# A nanobody against ribosomal protein uL24

The target was uL24, a protein of the large ribosomal subunit, from the Microgenomates group of bacteria. Its site combined strand residues with neighboring loops and the C-terminal tail.

Target sequence: MKIRKGDTVKVMRGKDRGKTGTVDKIMIREQKALVGGVNIYKKHIKPRQGQRGSIVEIVKPLSLAGLRVICPTCHKPTRVGWEVGKTGKERICKKCGAAIDKQKTKD

Starting nanobody sequence: QVQLQESGGGLVQAGGSLRLSCAASGSSISFKGMGWYRQAPGKQRELVAHSYSNAPNKYADSVKGRFTISRDNAKNTVYLQMNSLKPEDTAVYYCNARLLGDDDLVDSYWGQGTQVTVSS

All structures and outcomes described here were computed, and none was measured. Nanobody residues are numbered sequentially along the chain.

At the start, the binder's CDR3 loop ran along the target's G81 to E83 and reached I92 and K94, while CDR2 lay against T73, C74 and C96 to A98. Each candidate was compared with the parent sequence, meaning the best design up to that point.

## The CDR2 and CDR3 surfaces

The first candidate changed Y to L at position 52 and N to Y at position 54, both in CDR2, and ranked about the same. Binder Y52 had rested against target T73, G97 and A98, whereas leucine met C96 and A98. Position 54 only grazed the target with either side chain. The parent sequence was kept.

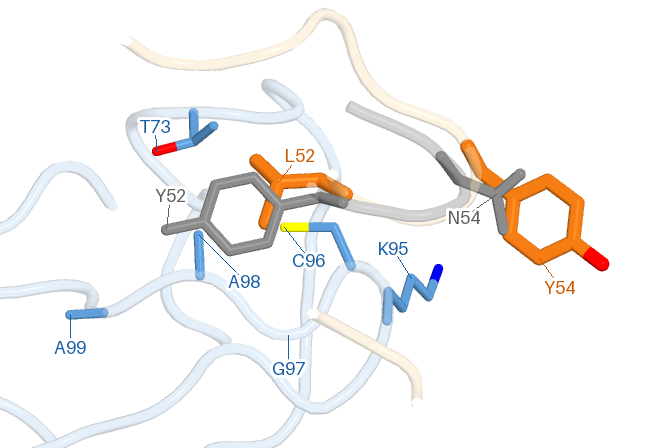
Y to L at 52 and N to Y at 54 near target T73, C96 and A98, with old side chains gray, new ones orange and target residues blue. In every panel, a dashed line is a polar contact in that particular model; the description keeps to bonds found in a majority of the models.

Replacing L with V at position 100 and L with Y at position 105, both in CDR3, gave a candidate that ranked better and became the parent sequence. Valine kept leucine's contact with target K94 but lost G97. Tyrosine lay against target W82 and V84, which leucine had only brushed, and binder S53 gained a backbone hydrogen bond with target C96. The aromatic ring may have covered that nonpolar patch better, although neither replacement was tested alone.

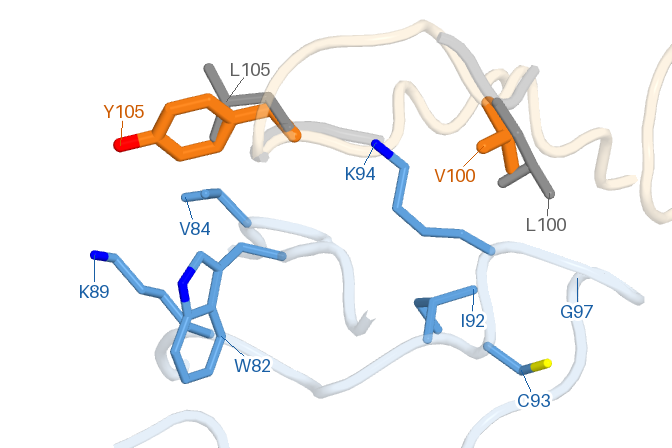
L to V at 100 and L to Y at 105, with target W82, V84, K94 and G97.

## CDR3 along the target strand and its flanking contacts

With D to R at position 103 and S to G at position 108, the candidate was expected to be a much weaker binder. Binder D103 had made a backbone hydrogen bond to target K94, and S108 had hydrogen-bonded to target E83. The variant could not be placed reliably. A positive charge near lysine and the loss of a hydroxyl were both plausible causes.

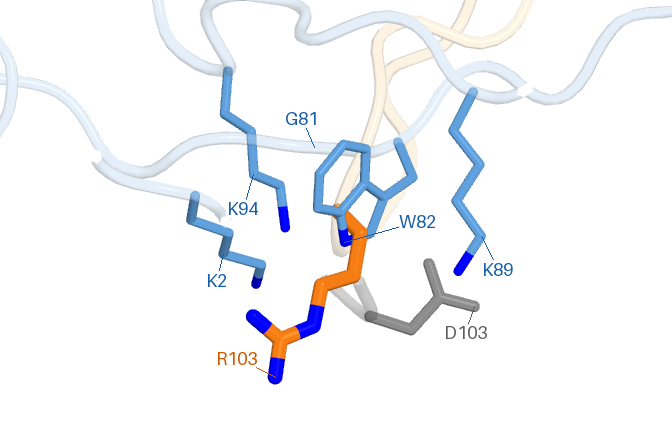
D to R at 103, laid onto the parent's pose, with target K2, W82 and K94.

Changing Y to K at position 52 and Y to W at position 105 was predicted to destabilize the complex greatly. The tyrosines had covered separate target patches, T73 and C96 to A98 for one, W82 and V84 for the other. No dependable pose emerged, so the cost of added charge could not be separated from that of a larger ring.

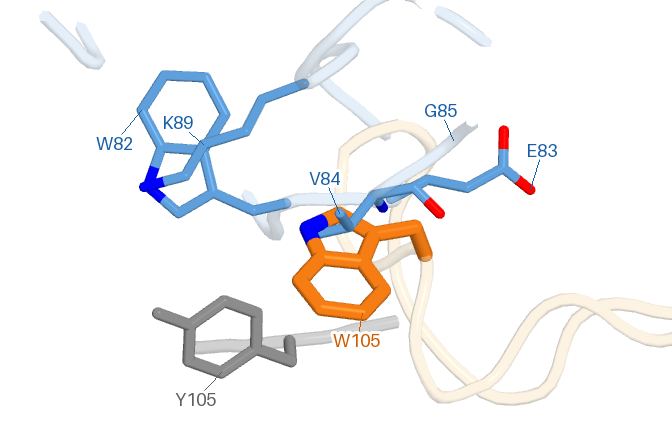
Y to W at 105, overlaid on the parent's pose, beside target W82 and V84.

The next candidate carried D to E at position 104 and V to Q at position 106, and it ranked far worse. Both original residues had formed backbone hydrogen bonds with target W82. D104 had also made a salt bridge with target K2, while V106 had touched G81, E83 and I92. The new placement was uncertain. Glutamate preserved the charge, so losing valine, a nonpolar residue that favors strands, was a reasonable but unproven explanation.

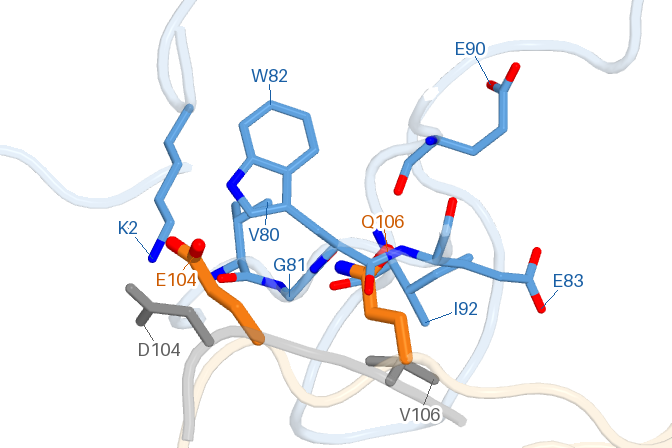
D to E at 104 and V to Q at 106, laid onto the parent's pose, with target K2, W82 and I92.

A much weaker binder was expected from R to Y at position 98 in CDR3. Arginine had formed a salt bridge with target E83, leaned on I92 and hydrogen-bonded to the backbone of G97. Tyrosine gave no trustworthy pose, probably because a neutral, rigid ring could not reproduce that combination.

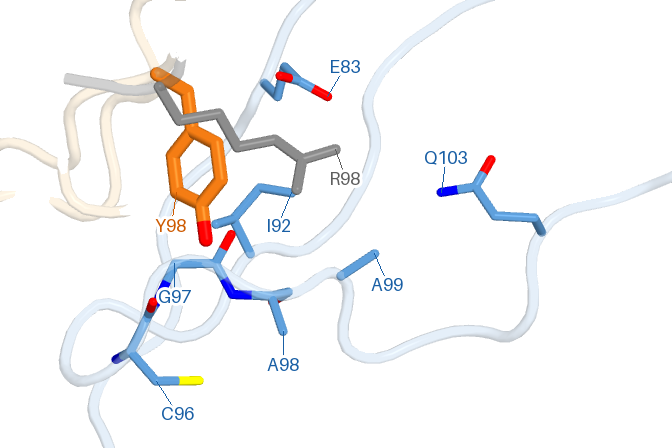
R to Y at 98, superimposed on the parent's pose, with target E83, I92 and G97.

Combining R to K at position 98 with S to R at position 108 ranked worse. Both original residues had engaged target E83, and although both new ones were positive, the complex could not be modelled with confidence. Charge alone apparently did not suffice, though either replacement could have been responsible.

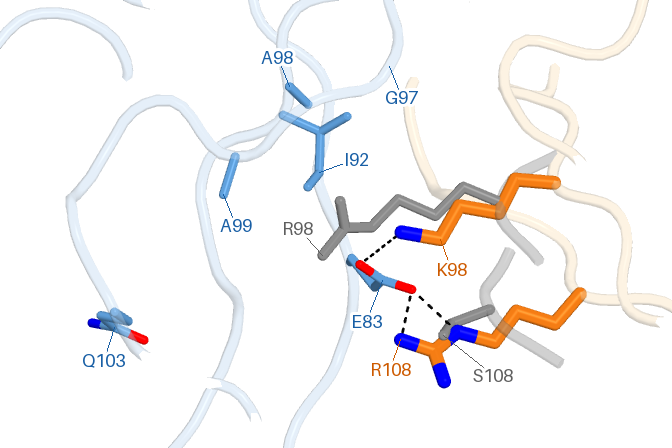
R to K at 98 and S to R at 108 around target E83, I92 and G97.

D to P at position 104 was predicted to destabilize the complex severely, and the binding geometry was left unresolved. Proline has neither the charge that had paired with target K2 nor a backbone NH, and its ring restricts the chain, so it may also have disrupted the backbone pairing with target W82.

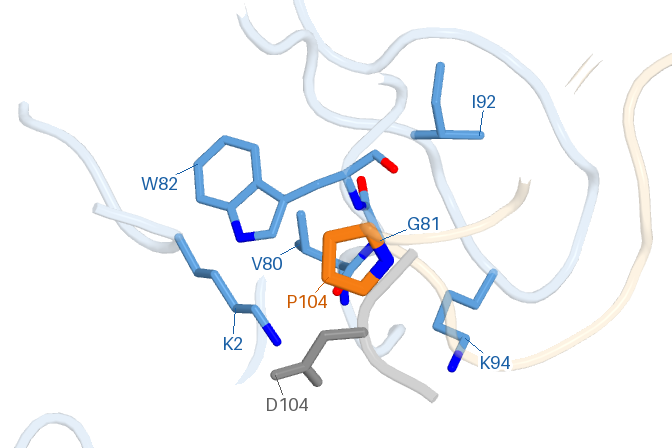
D to P at 104, laid onto the parent's pose, near target K2 and W82.

## Around target C96, G97 and E83

S to T at position 53 in CDR2 was expected to make a stronger binder and was carried forward. Both residues touched target C96 and formed the same backbone hydrogen bond with it, so the contacts did not explain the gain.

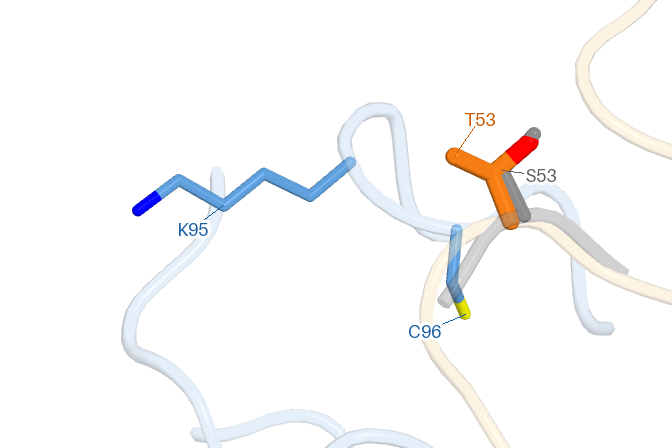
S to T at 53 beside target K95 and C96.

The candidate with S to Y at position 108 ranked far worse. Serine's hydrogen bond to target E83 gave way to an uncertain pose. Tyrosine also has a hydroxyl, but holds it much farther from the backbone, which suggested that this position needed a short side chain.

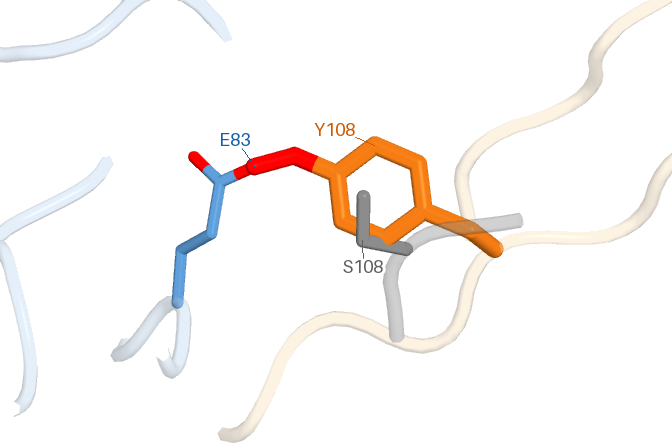
S to Y at 108 next to target E83.

Replacing G with A at position 33 in CDR1 was predicted to stabilize the complex, and this candidate became the parent sequence. Glycine had made no steady contact, whereas alanine sat against target G97. Its methyl group probably filled a small gap over a target residue that has no side chain.

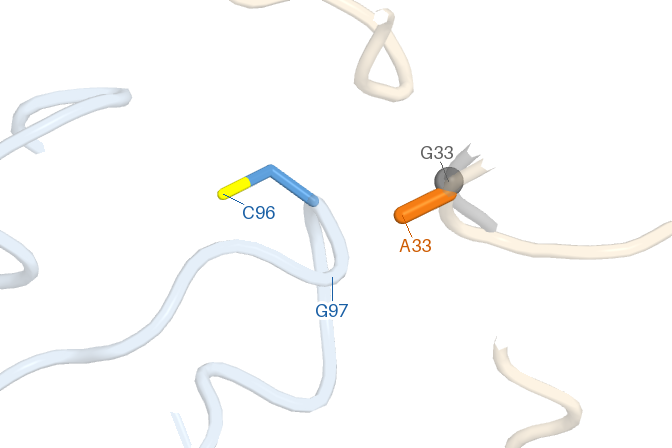
G to A at 33 facing target C96 and G97.

Y to T at position 105 together with S to T at position 108 left the ranking essentially unchanged and was not adopted. T108 preserved the hydrogen bond to target E83, consistent with a short hydroxyl side chain suiting that spot. T105 lost target V84 and only skimmed W82, while binder D102 gained a backbone hydrogen bond to target K94. Gains and losses may have offset each other, but the ring at 105 appeared dispensable here.

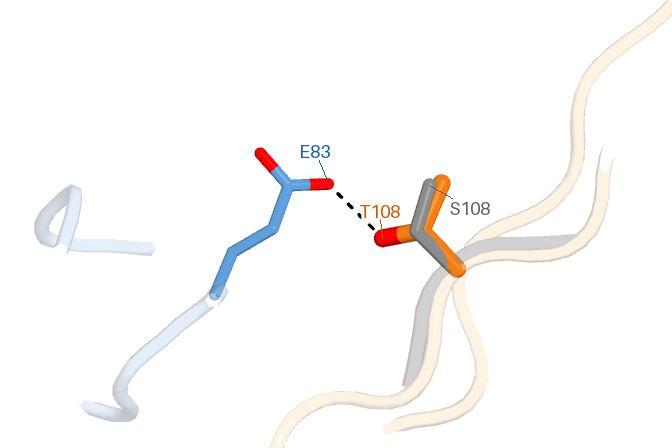
S to T at 108 next to target E83.

A far weaker binder was expected when Y became W at position 52 and V became L at position 100. Y52 had covered target T73 and C96 to A98, and V100 had touched K94; the variant had no reliable placement. Because the starting design had accommodated L100, the bulky tryptophan was the likelier cause, though it was not isolated.

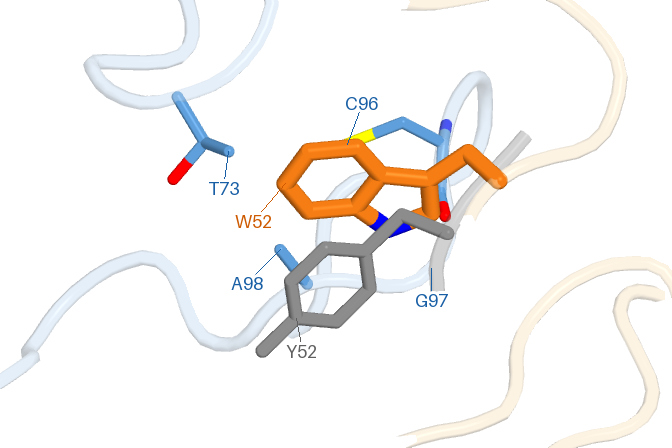
Y to W at 52 against target T73, C96, G97 and A98.

## The target's tail and the K94 to G97 loop

I to G at position 29 in CDR1, paired with K to Y at position 58 in CDR2, ranked better and gave the new parent sequence. Neither position touched the target steadily, before or after. Elsewhere, binder framework residue Y37 gained contact with target K106 and binder R45 formed a backbone hydrogen bond with it, while binder Q44 lost its contact there. That lysine also came near the like charge of binder R98. Any benefit seemed indirect and could not be assigned to either replacement.

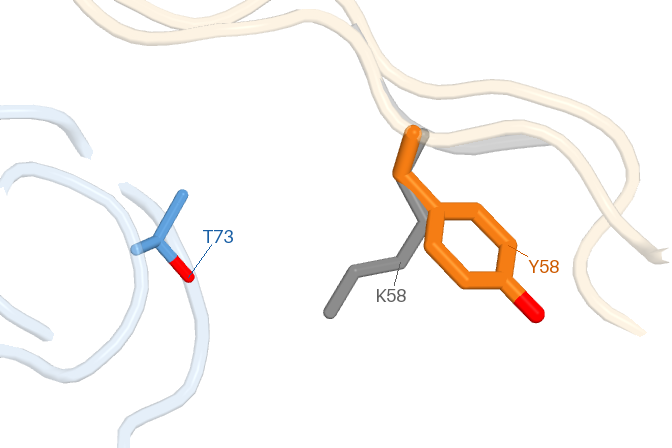
K to Y at 58, with target T73.

R to N at position 98 was predicted to destabilize the complex strongly. Asparagine kept the hydrogen bond to the backbone of target G97, but lost the E83 salt bridge and the I92 contact. Framework contacts with target T105 and K106 also dropped away. Removing the like charge near K106 evidently did not compensate for losing arginine's reach and its pairing with E83.

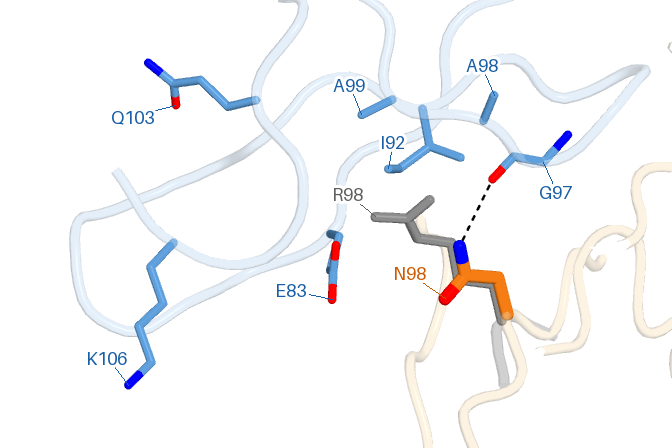
R to N at 98 among target E83, I92, G97 and K106.

Changing T to Q at position 53 made no appreciable difference to the ranking, and threonine was kept. Glutamine retained the contact and backbone hydrogen bond with target C96. A bond between backbones could plausibly tolerate several side chains.

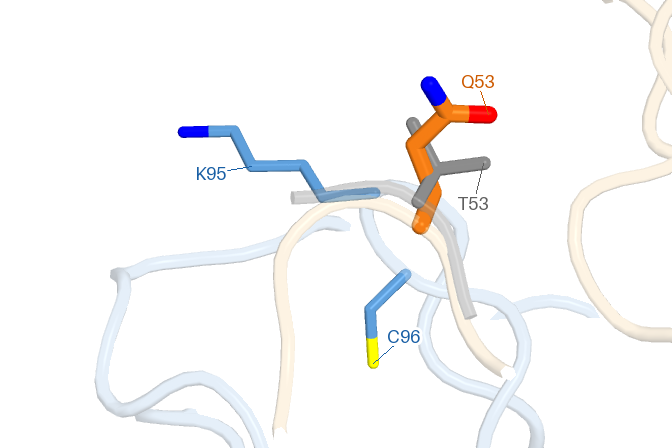
T to Q at 53 beside target K95 and C96.

With R to G at position 98, the candidate ranked far worse and yielded no credible pose. Glycine removed the whole side chain that had linked target E83, I92 and G97, reinforcing the inference that arginine anchored this region.

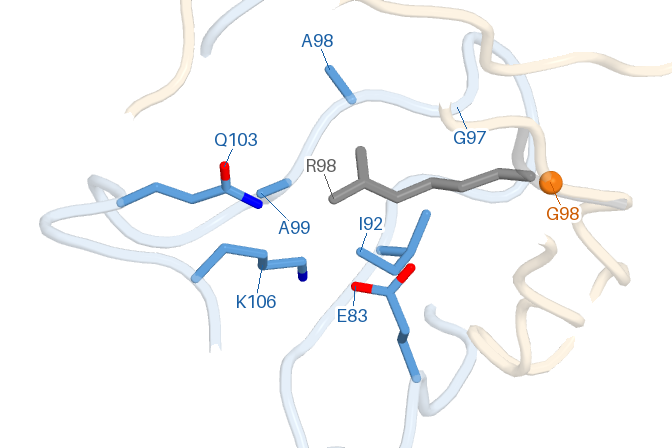
R to G at 98, overlaid on the parent's pose, with target E83, I92 and G97.

D to E at position 102 in CDR3 ranked about level with the parent sequence, which was retained. Aspartate had only brushed target K94, whereas glutamate made a backbone hydrogen bond to it. The extra bond brought no clear predicted advantage.

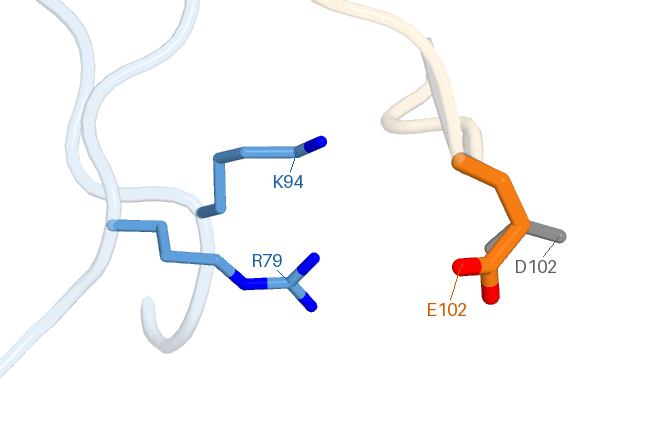
D to E at 102 near target R79 and K94.

## The whole interface

The best design carried G29, A33, T53, Y58, V100 and Y105 as its replacements. It ranked far better than the start, and its interface was predicted with moderate confidence.

Final nanobody sequence: QVQLQESGGGLVQAGGSLRLSCAASGSSGSFKAMGWYRQAPGKQRELVAHSYTNAPNYYADSVKGRFTISRDNAKNTVYLQMNSLKPEDTAVYYCNARLVGDDDYVDSYWGQGTQVTVSS

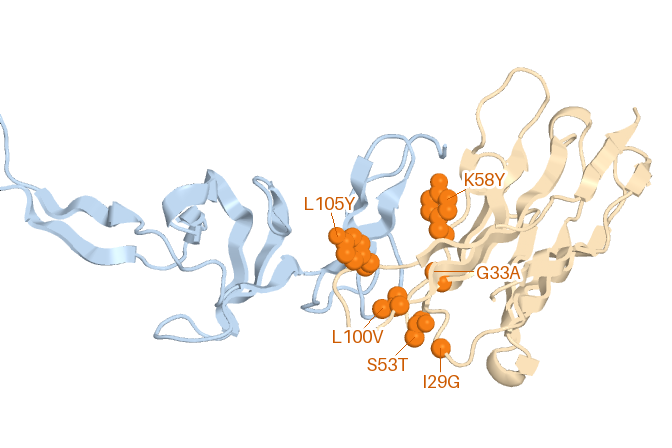
The final complex, with the target pale blue, the binder pale orange and side chains that differ from the start as orange spheres.

## What this target wants

The predictions favored a CDR3 built around arginine at 98, spanning target E83, I92 and G97, with a short hydroxyl side chain at 108 also engaging E83. They favored keeping binder D104 and V106 paired with the backbone of target W82, with the aspartate facing target K2 and the valine against I92. Binder V100, G101 and D103 held target K94, and tyrosine at 105 covered W82 and V84 without appearing essential.

Along the target's C96 to A98, the predictions favored alanine at binder position 33, tyrosine at 52 (leucine was tolerated in one pairing), and threonine or glutamine at 53. Framework contacts with the target's tail completed the interface.

The clearest things to avoid were replacing R98, putting proline at 104 and placing a bulky ring at 108. Lysine or tryptophan at 52, arginine at 103, glutamate at 104, tryptophan at 105, glutamine at 106, and glycine or arginine at 108 were also disfavored, but only in pairs, so their individual effects remained uncertain.